The target is anti-sigma F factor from Oceanobacillus iheyensis: MKNEMSLAFASVSENEAFARVAVASFITQLDPTMDELTEIKTVVSEAVTNSIIHGYHNEPHHKVYIECVLQDDEIEITIRDEGVGIKDIDEAREPLYTSKPELERSGMGFTIIENFMDSVEVISAPEKGTSVYMTKQLSKSKTVYN

The starting nanobody, numbered sequentially along its chain, is: QLQLVESGGGLVQAGGSMRLSCAASGTVYIPRMGWHRQAPGKQRELVAKILATRERYDDSVKGRFTISRDNTKNTVYLQMNSLKVEDTAVYYCAARDAFGGNDDYWGQGTQVTVSS

Folding the sequences together gives this model.
């Protein structure tokens, strides 16, 4: 089964809570564990907060965009802003990972995001914004019969 | 301006194989690339897409088609095996710029014709 949704919302801090709840509600159709649900909420919160605070400097007249796609037991989340981009990133020739010193020094919680997601790619350029692409394969518990 | 150039289409017998290629202009990494197709009288439909290294397929082509990419050249491929007459369509490469919002860029299309 495949399903998808898109959100666009203003860059105000109140919308971070809305965004994580909306994504969490959407993914419940895949019956995630409580830990998986909490991890996804944390990841969405970190990425949206990065866009609002670091991308837009708390200016409330911009947009944050989220796309979420569900297919089989996999979740794809894309969070995008059109803000200033990640400092000290010159060119979007390849994806950025948390091992890259610029991301580590950014203080933007990408290590937390990478710990909770199966794949994370960050594309950023000055004055063009930042896009975070994340995937997670949900786990299934084995059923034990007595 | 992102430009996409498809190649590899043509005529093939049912049961045969064909490989399509799509090269994107420029040096900026393009996280989303994929293939759509449009059969005569039908709407354009997704065939396969790749987000970084994650592949997704329409159910009608699962197990027969494989999408892949050459990250060093922003080139995406569609390997089509066990082709059916129903696969006859114009195949379009699509890409979405990391910074361009929801707008897709499209190639010119390449005809694939599967004869019985």
């Amino acid at each position: 089964m495949k399903n998808e949704m898109s959100l666009a919302f203003a860059s105000v801090s109140e919308n971070e809570a809305f965004a994580r709840v909306a994504v969490a509600s959407f993914i419940t159709q895949l019956d995630p564990t409580m830990d998986e649900l909490t991890e996804i909420k944390t990841v969405v919160s970190e990425a949206v907060t990065n866009s609002i605070i670091h991308g837009y400097h708390n200016e409330p007249h911009h947009k944050v965009y989220i796309e979420c796609v569900l297919q089989d037991d996999e979740i794809e989340i894309t969070i995008r802003d059109e803000g200033v981009g990640i400092k000290d990133i010159d060119e979007a020739r390849e994806p950025l990972y948390t091992s890259k010193p610029e991301l580590e020094r950014s203080g933007m919680g990408f290590t937390i995001i990478e710990n909770f997601m199966d794949s994370v790619e960050v594309i950023s350029a000055p004055e063009k914004g930042t896009s975070v692409y994340m995937t997670k394969q949900l786990s299934k518990s084995k059923t034990v019969y007595n | 301006q992102l430009q996409l150039v498809e190649s590899g289409g043509g005529l093939v017998q049912a049961g045969g194989s064909m490989r399509l290629s799509c090269a994107a202009s420029g040096t900026v990494y393009i996280p989303r690339m994929g293939w759509h197709r449009q059969a005569p009288g039908k709407q354009r439909e997704l065939v396969a897409k790749i987000l970084a290294t994650r592949e997704r397929y329409d159910d009608s082509v699962k197990g027969r088609f494989t999408i892949s990419r050459d990250n060093t050249k922003n080139t995406v491929y569609l390997q089509m095996n066990s082709l059916k007459v129903e696969d006859t369509a114009v195949y379009y490469c699509a890409a979405r710029d990391a910074f361009g919002g929801n707008d897709d860029y499209w190639g010119q299309g390449t005809q694939v014709t599967v004869s019985s």

All structures and binding outcomes here are computed, not measured.

Problem. In the binder's CDR1, Tyr29 hydrogen-bonds to target Ala92 and Glu121, and Pro31 rests against target Tyr133. CDR2's Arg54 forms a salt bridge with target Glu74. Would binding suffer with Tyr29Met/Pro31His/Arg54Thr?

Solution. Yes, predicted binding probably suffers. No reliable pose emerges, but losing the tyrosine hydroxyl and arginine charge may contribute.

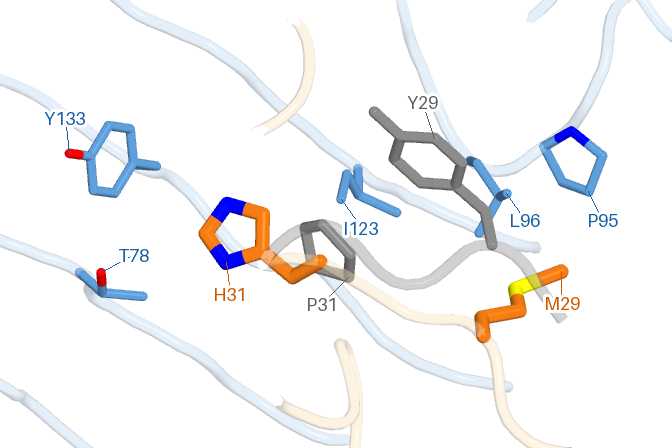
Tyr29Met/Pro31His is overlaid near target Pro95 and Tyr133, with old side chains gray, new ones orange and target residues blue. The close-ups each come from a single predicted structure, whose polar contacts are dashed; a bond that most other predictions lack is treated as absent in the text.

Problem. Binder Pro31 touches target Tyr133, while CDR3's Ala98 and Phe99 both lie against target Ile123. Does Pro31Leu/Ala98Ile/Phe99Trp sacrifice binding strength?

Solution. Yes, predicted strength falls. The candidate cannot be placed confidently. Every substitution adds bulk, which may crowd the target's strands.

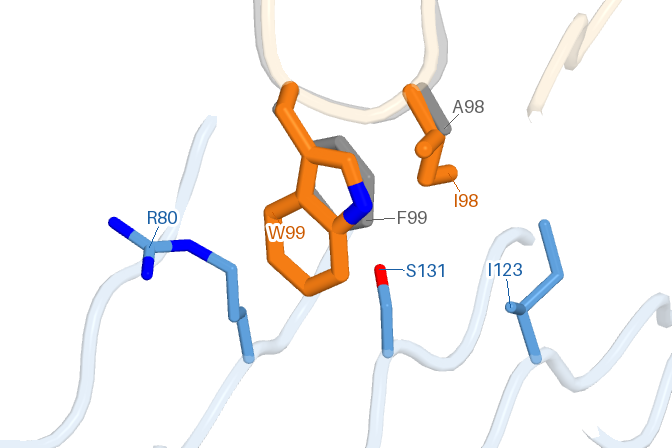
Ala98Ile/Phe99Trp is overlaid near target Arg80, Ile123 and Ser131.

Problem. CDR2's Arg56 touches target Gln71, and binder Ala98 makes a backbone hydrogen bond with target Ser131. Is Arg56Ser/Ala98Thr a gain or a loss?

Solution. It is a predicted loss. The new contacts are uncertain, though branched threonine may fit poorly where alanine sits.

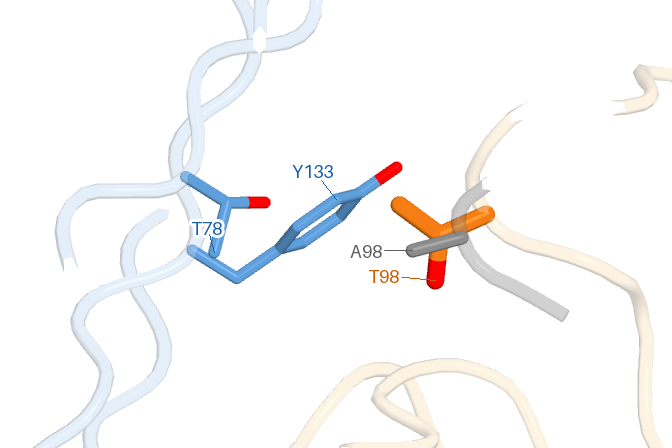
Ala98Thr is overlaid near target Thr78 and Tyr133.

Problem. CDR1's Val28 leans on target Ala92, while CDR2's Tyr57 has no lasting target contact. If the budget covers only improvements, does Val28Ser/Tyr57His qualify?

Solution. It does not; computed binding goes down. With the pose unresolved, losing valine's hydrophobic contact is only a possible cause.

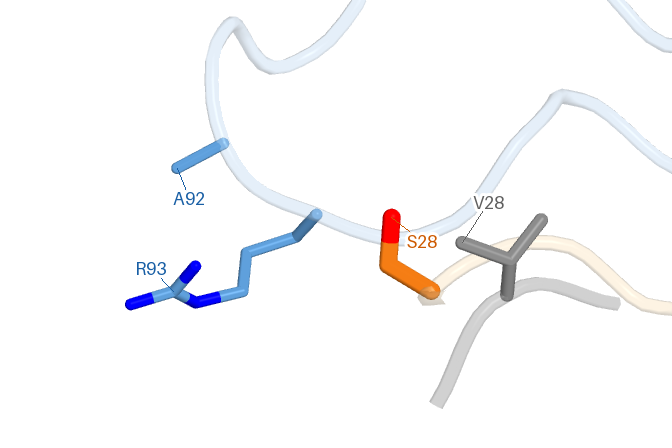
Val28Ser appears with target Ala92 and Arg93.

Problem. In CDR3, Arg96 pairs with target Glu67, Ala98 touches target Ile123, and Phe99 spreads over a target patch including Ile123, Ala125 and Lys128. Would Arg96Tyr/Ala98Tyr/Phe99Leu make the binder better?

Solution. No, it is predicted to be worse, and its placement is unclear. Removing a charge while relocating aromatic bulk plausibly spoils the loop's fit.

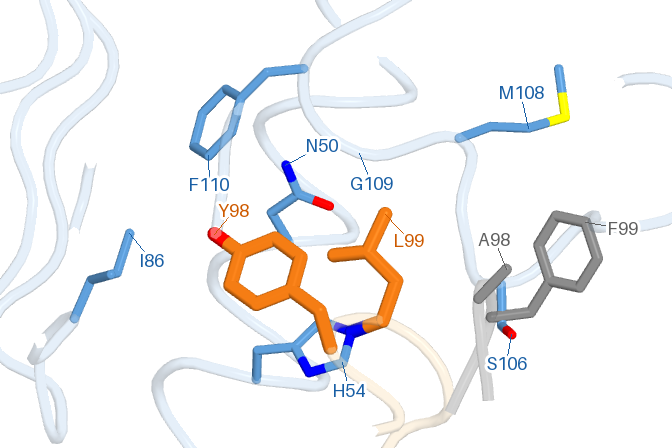
Ala98Tyr/Phe99Leu is overlaid near target Asn50, His54 and Phe110.

Problem. CDR1's Arg32 bonds with target Glu67 and Thr78, binder Arg54 pairs with target Glu74, and CDR3's Asn102 grazes target Arg80. True or false: Arg32Glu/Arg54Lys/Asn102Gln favors binding.

Solution. False; it is expected to disfavor binding. No dependable pose results, but the new glutamate could repel target Glu67.

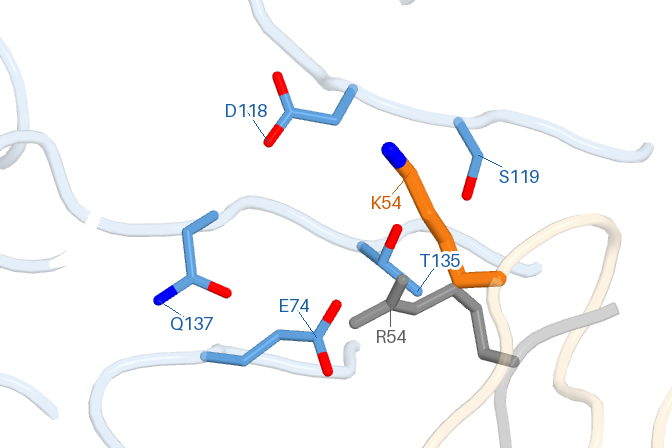
Arg54Lys appears with target Glu74, Thr135 and Gln137.

Problem. Binder Pro31 meets target Tyr133, binder Arg32 engages target Glu67 and Thr78, and CDR2's Lys49 brushes target Glu76. Would binding suffer with Pro31Ser/Arg32Asn/Lys49Tyr?

Solution. Yes, modelled binding suffers. The new contacts are too uncertain to explain why.

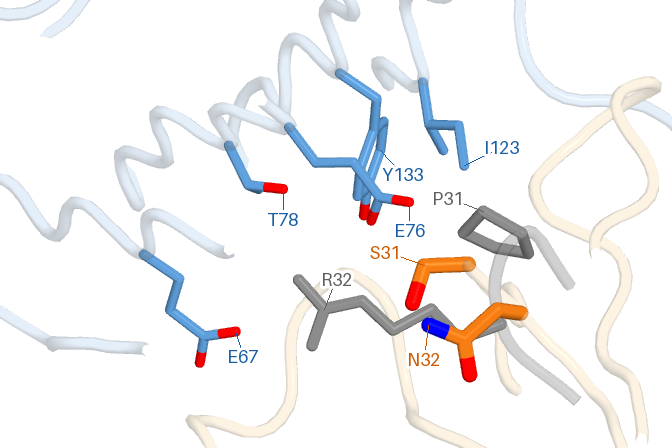
Pro31Ser/Arg32Asn appears with target Glu67, Thr78 and Tyr133.

Problem. Binder Tyr29 lies against target Glu94, Pro95 and Ile123, binder Arg32 pairs with target Glu67, and CDR3's Gly101 skims target Arg80. Does Tyr29Lys/Arg32Asn/Gly101Trp sacrifice strength?

Solution. Yes, computed strength drops, with no settled pose. Lost aromatic packing in CDR1 or added bulk in CDR3 might be responsible.

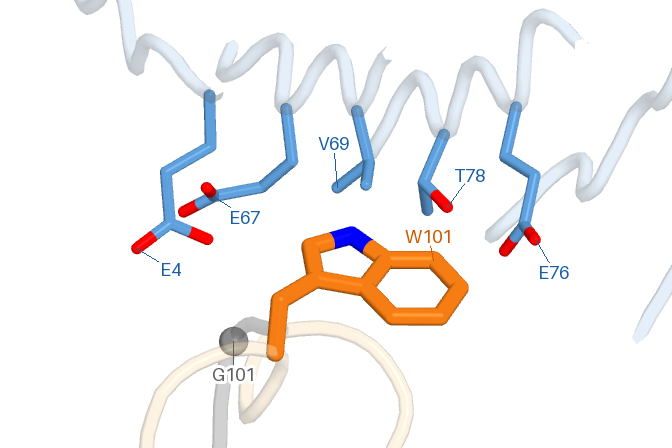
Gly101Trp is overlaid near target Glu67, Val69 and Glu76.

Problem. Binder Arg54, Arg56 and Arg96 contact target Glu74, Gln71 and Glu67, respectively. Is Arg54Gln/Arg56Ser/Arg96Tyr a gain or a loss?

Solution. The prediction is a loss. Although the pose is unreliable, stripping positive charge probably weakens attraction to these acidic strands.

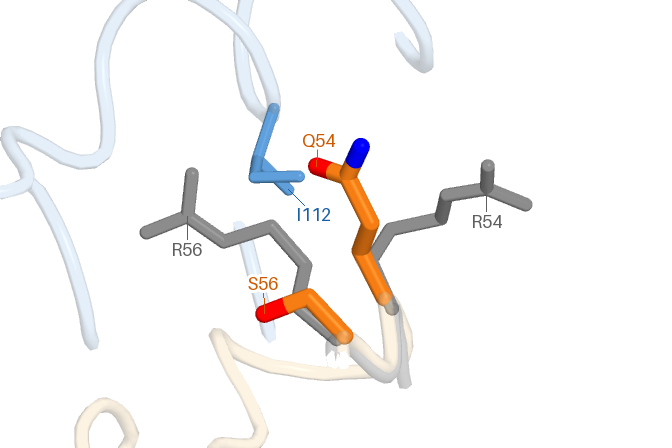
Arg54Gln/Arg56Ser is overlaid near target Ile112.

Problem. CDR1's Thr27 grazes target Ala92 and Arg93. In CDR2, Lys49 brushes target Glu76 and Ala52 touches target Glu121. Does Thr27Ala/Lys49His/Ala52Arg qualify for a budget reserved for improvements?

Solution. It does not; predicted binding declines, leaving the geometry uncertain. Arginine may be too large for alanine's place, despite the nearby negative charge.

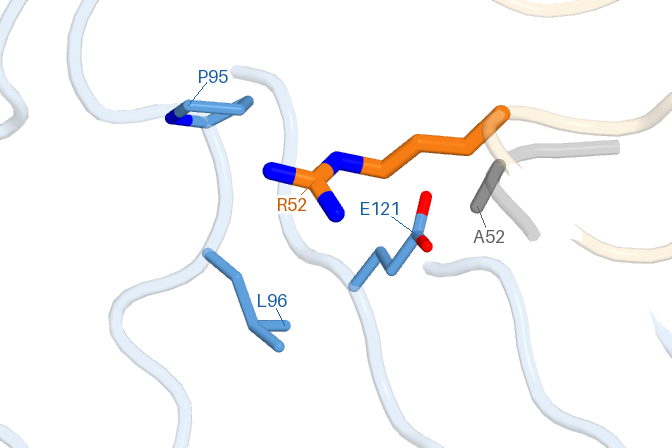
Ala52Arg appears with target Pro95, Leu96 and Glu121.

Problem. Binder Pro31 rests on target Tyr133, while CDR3's Gly100 has no steady partner. Would Pro31Gly/Gly100Ser make the binder better?

Solution. Probably not; the prediction leans worse, and no trustworthy contacts explain it. The starting nanobody remains the best design so far.

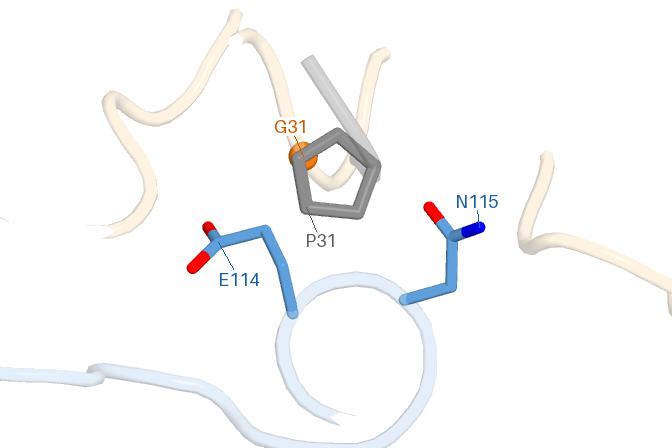
Pro31Gly is overlaid near target Glu114 and Asn115.

Problem. CDR2's Leu51 touches target Glu76 and Tyr133, binder Pro31 shares that tyrosine, and binder Gly101 skims target Arg80. True or false: Pro31Gly/Leu51Phe/Gly101Asn favors binding.

Solution. True; predicted binding improves greatly, making this the best design so far. Binder Phe51 keeps leucine's partners and reaches target Thr135, while binder Ala52 trades target Glu121 for Tyr133 and Ser119, making a backbone hydrogen bond to the serine. Binder Gly31 has no stable contact, and Asn101 only brushes target Arg80. The broad aromatic ring plausibly covers the strands better, though no substitution is tested alone.

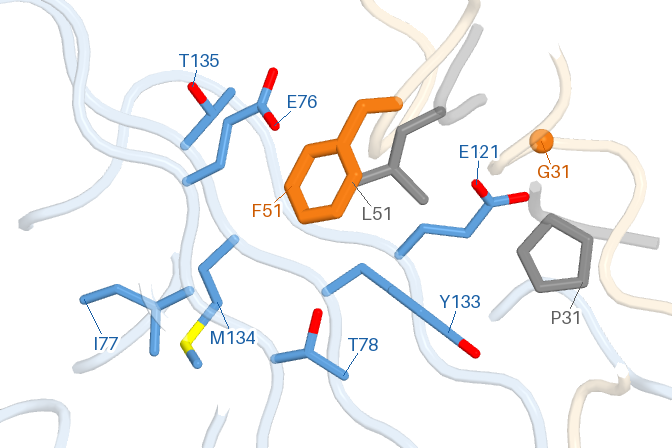
Pro31Gly/Leu51Phe appears with target Glu76, Tyr133 and Thr135.

Problem. In this design's CDR3, Gly100 makes a backbone hydrogen bond to target Arg80, while Asp103 and Asp104 lack steady target contacts. Would binding suffer with Gly100Ser/Asp103Gly/Asp104Glu?

Solution. No, modelled binding improves slightly, and these substitutions carry forward. Binder Ser100 merely grazes target Arg80, whose hydrogen bond passes to the backbone of binder Phe99. Binder Arg56 bonds to target Gln71's backbone, while binder Ala52 loses its recent contacts. Glycine's flexibility may let the loop settle differently.

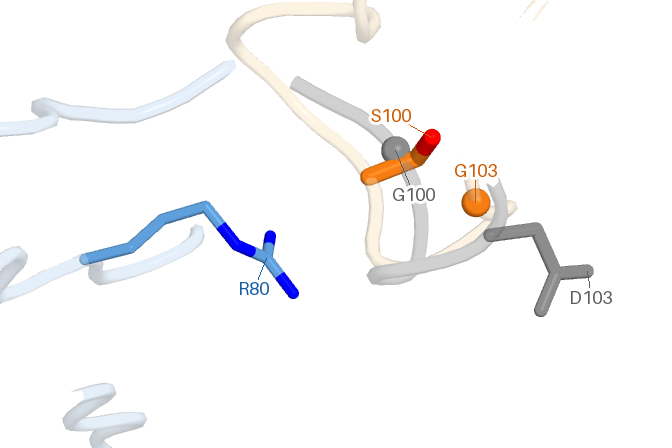
Gly100Ser/Asp103Gly appears with target Arg80.

Problem. In CDR1, Arg32 forms a salt bridge with target Glu67, while Met33 makes no consistent target contact. Does Arg32Thr/Met33Ala sacrifice strength?

Solution. No, predicted strength improves, giving a new best design so far. Binder Thr32 nestles against target Tyr133, and binder Ala33 stays off the interface. Binder Phe51 gains target Ile77, binder Ala52 regains target Ser119, and binder Tyr29 exchanges target Tyr97 and Glu121 for Pro95. Smaller side chains may permit packing that outweighs the salt bridge, but their effects cannot be separated.

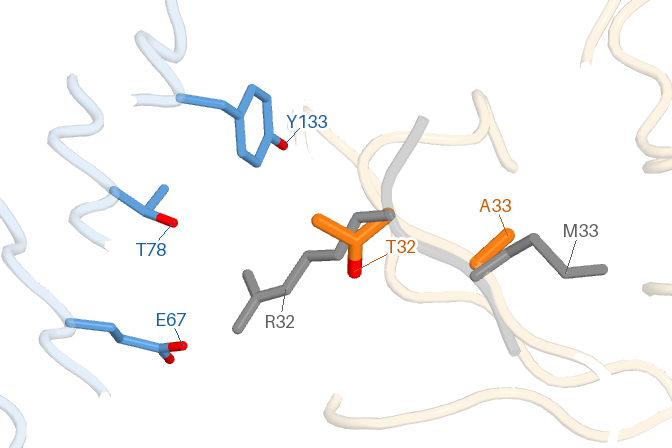
Arg32Thr/Met33Ala appears with target Glu67, Thr78 and Tyr133.

Problem. Binder Tyr29 now rests on target Pro95 and Lys128. Binder Gly31 skims target Glu121, Ile123 and Tyr133, and binder Ser100 grazes target Arg80. Is Tyr29Val/Gly31Val/Ser100Trp a gain or a loss?

Solution. It is a computed loss. Binder Val29 meets target Tyr97, binder Val31 firms up glycine's contacts, and binder Trp100 covers target Tyr65 and Arg80. However, binder Phe51 loses target Ile77, and binder Ala52 loses target Ser119 and Val120. The added bulk may lever CDR2 away from the strands.

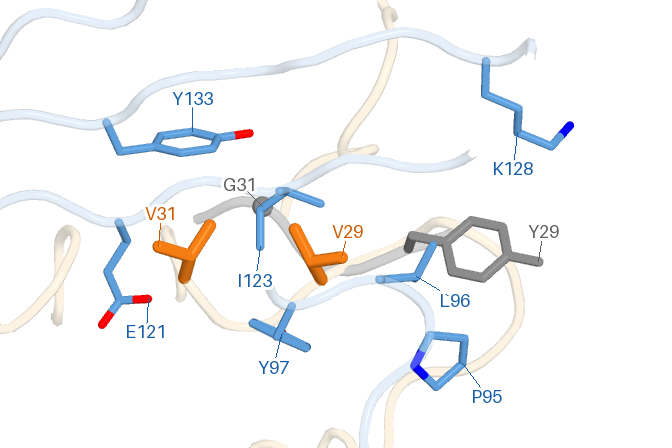
Tyr29Val/Gly31Val appears with target Tyr97, Glu121, Ile123 and Tyr133.

The overall best design carries Pro31Gly/Arg32Thr/Met33Ala/Leu51Phe/Gly100Ser/Gly101Asn/Asp103Gly/Asp104Glu and is predicted to bind far better than the start: QLQLVESGGGLVQAGGSMRLSCAASGTVYIGTAGWHRQAPGKQRELVAKIFATRERYDDSVKGRFTISRDNTKNTVYLQMNSLKVEDTAVYYCAARDAFSNNGEYWGQGTQVTVSS

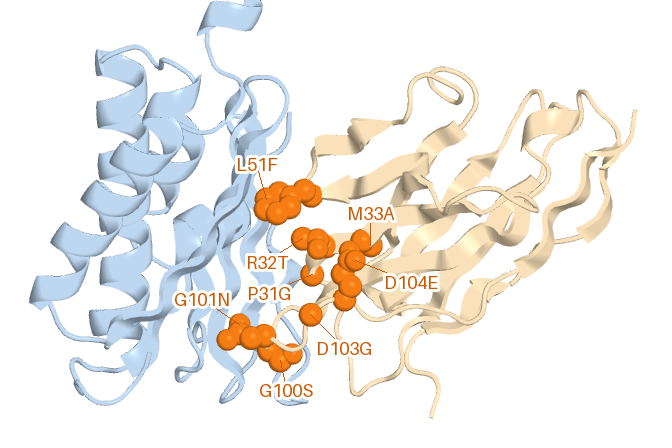
The final complex shows the target in pale blue, the binder in pale orange and changed side chains as orange spheres.

The predictions favor aromatic packing on the target's strands, supported by positive charges. Binder Phe51 covers the target patch around Ile77 and Tyr133, binder Phe99 lies along target Ile123 to Ala125, and binder Tyr29 meets target Pro95. Binder Lys49, Arg54, Arg56, Arg96 and framework Arg69 pair with target Glu76, Glu74, Asp72, Glu67 and Glu121, respectively.

They also favor small side chains at binder positions 31 to 33, 52 and 98, and accommodate a polar Asn101 that hydrogen-bonds to target Arg80. Because substitutions come in groups, the cautions are inferences: avoid enlarging those small residues, replacing the interface aromatics, facing target Glu67 with an acid, or removing several arginines together.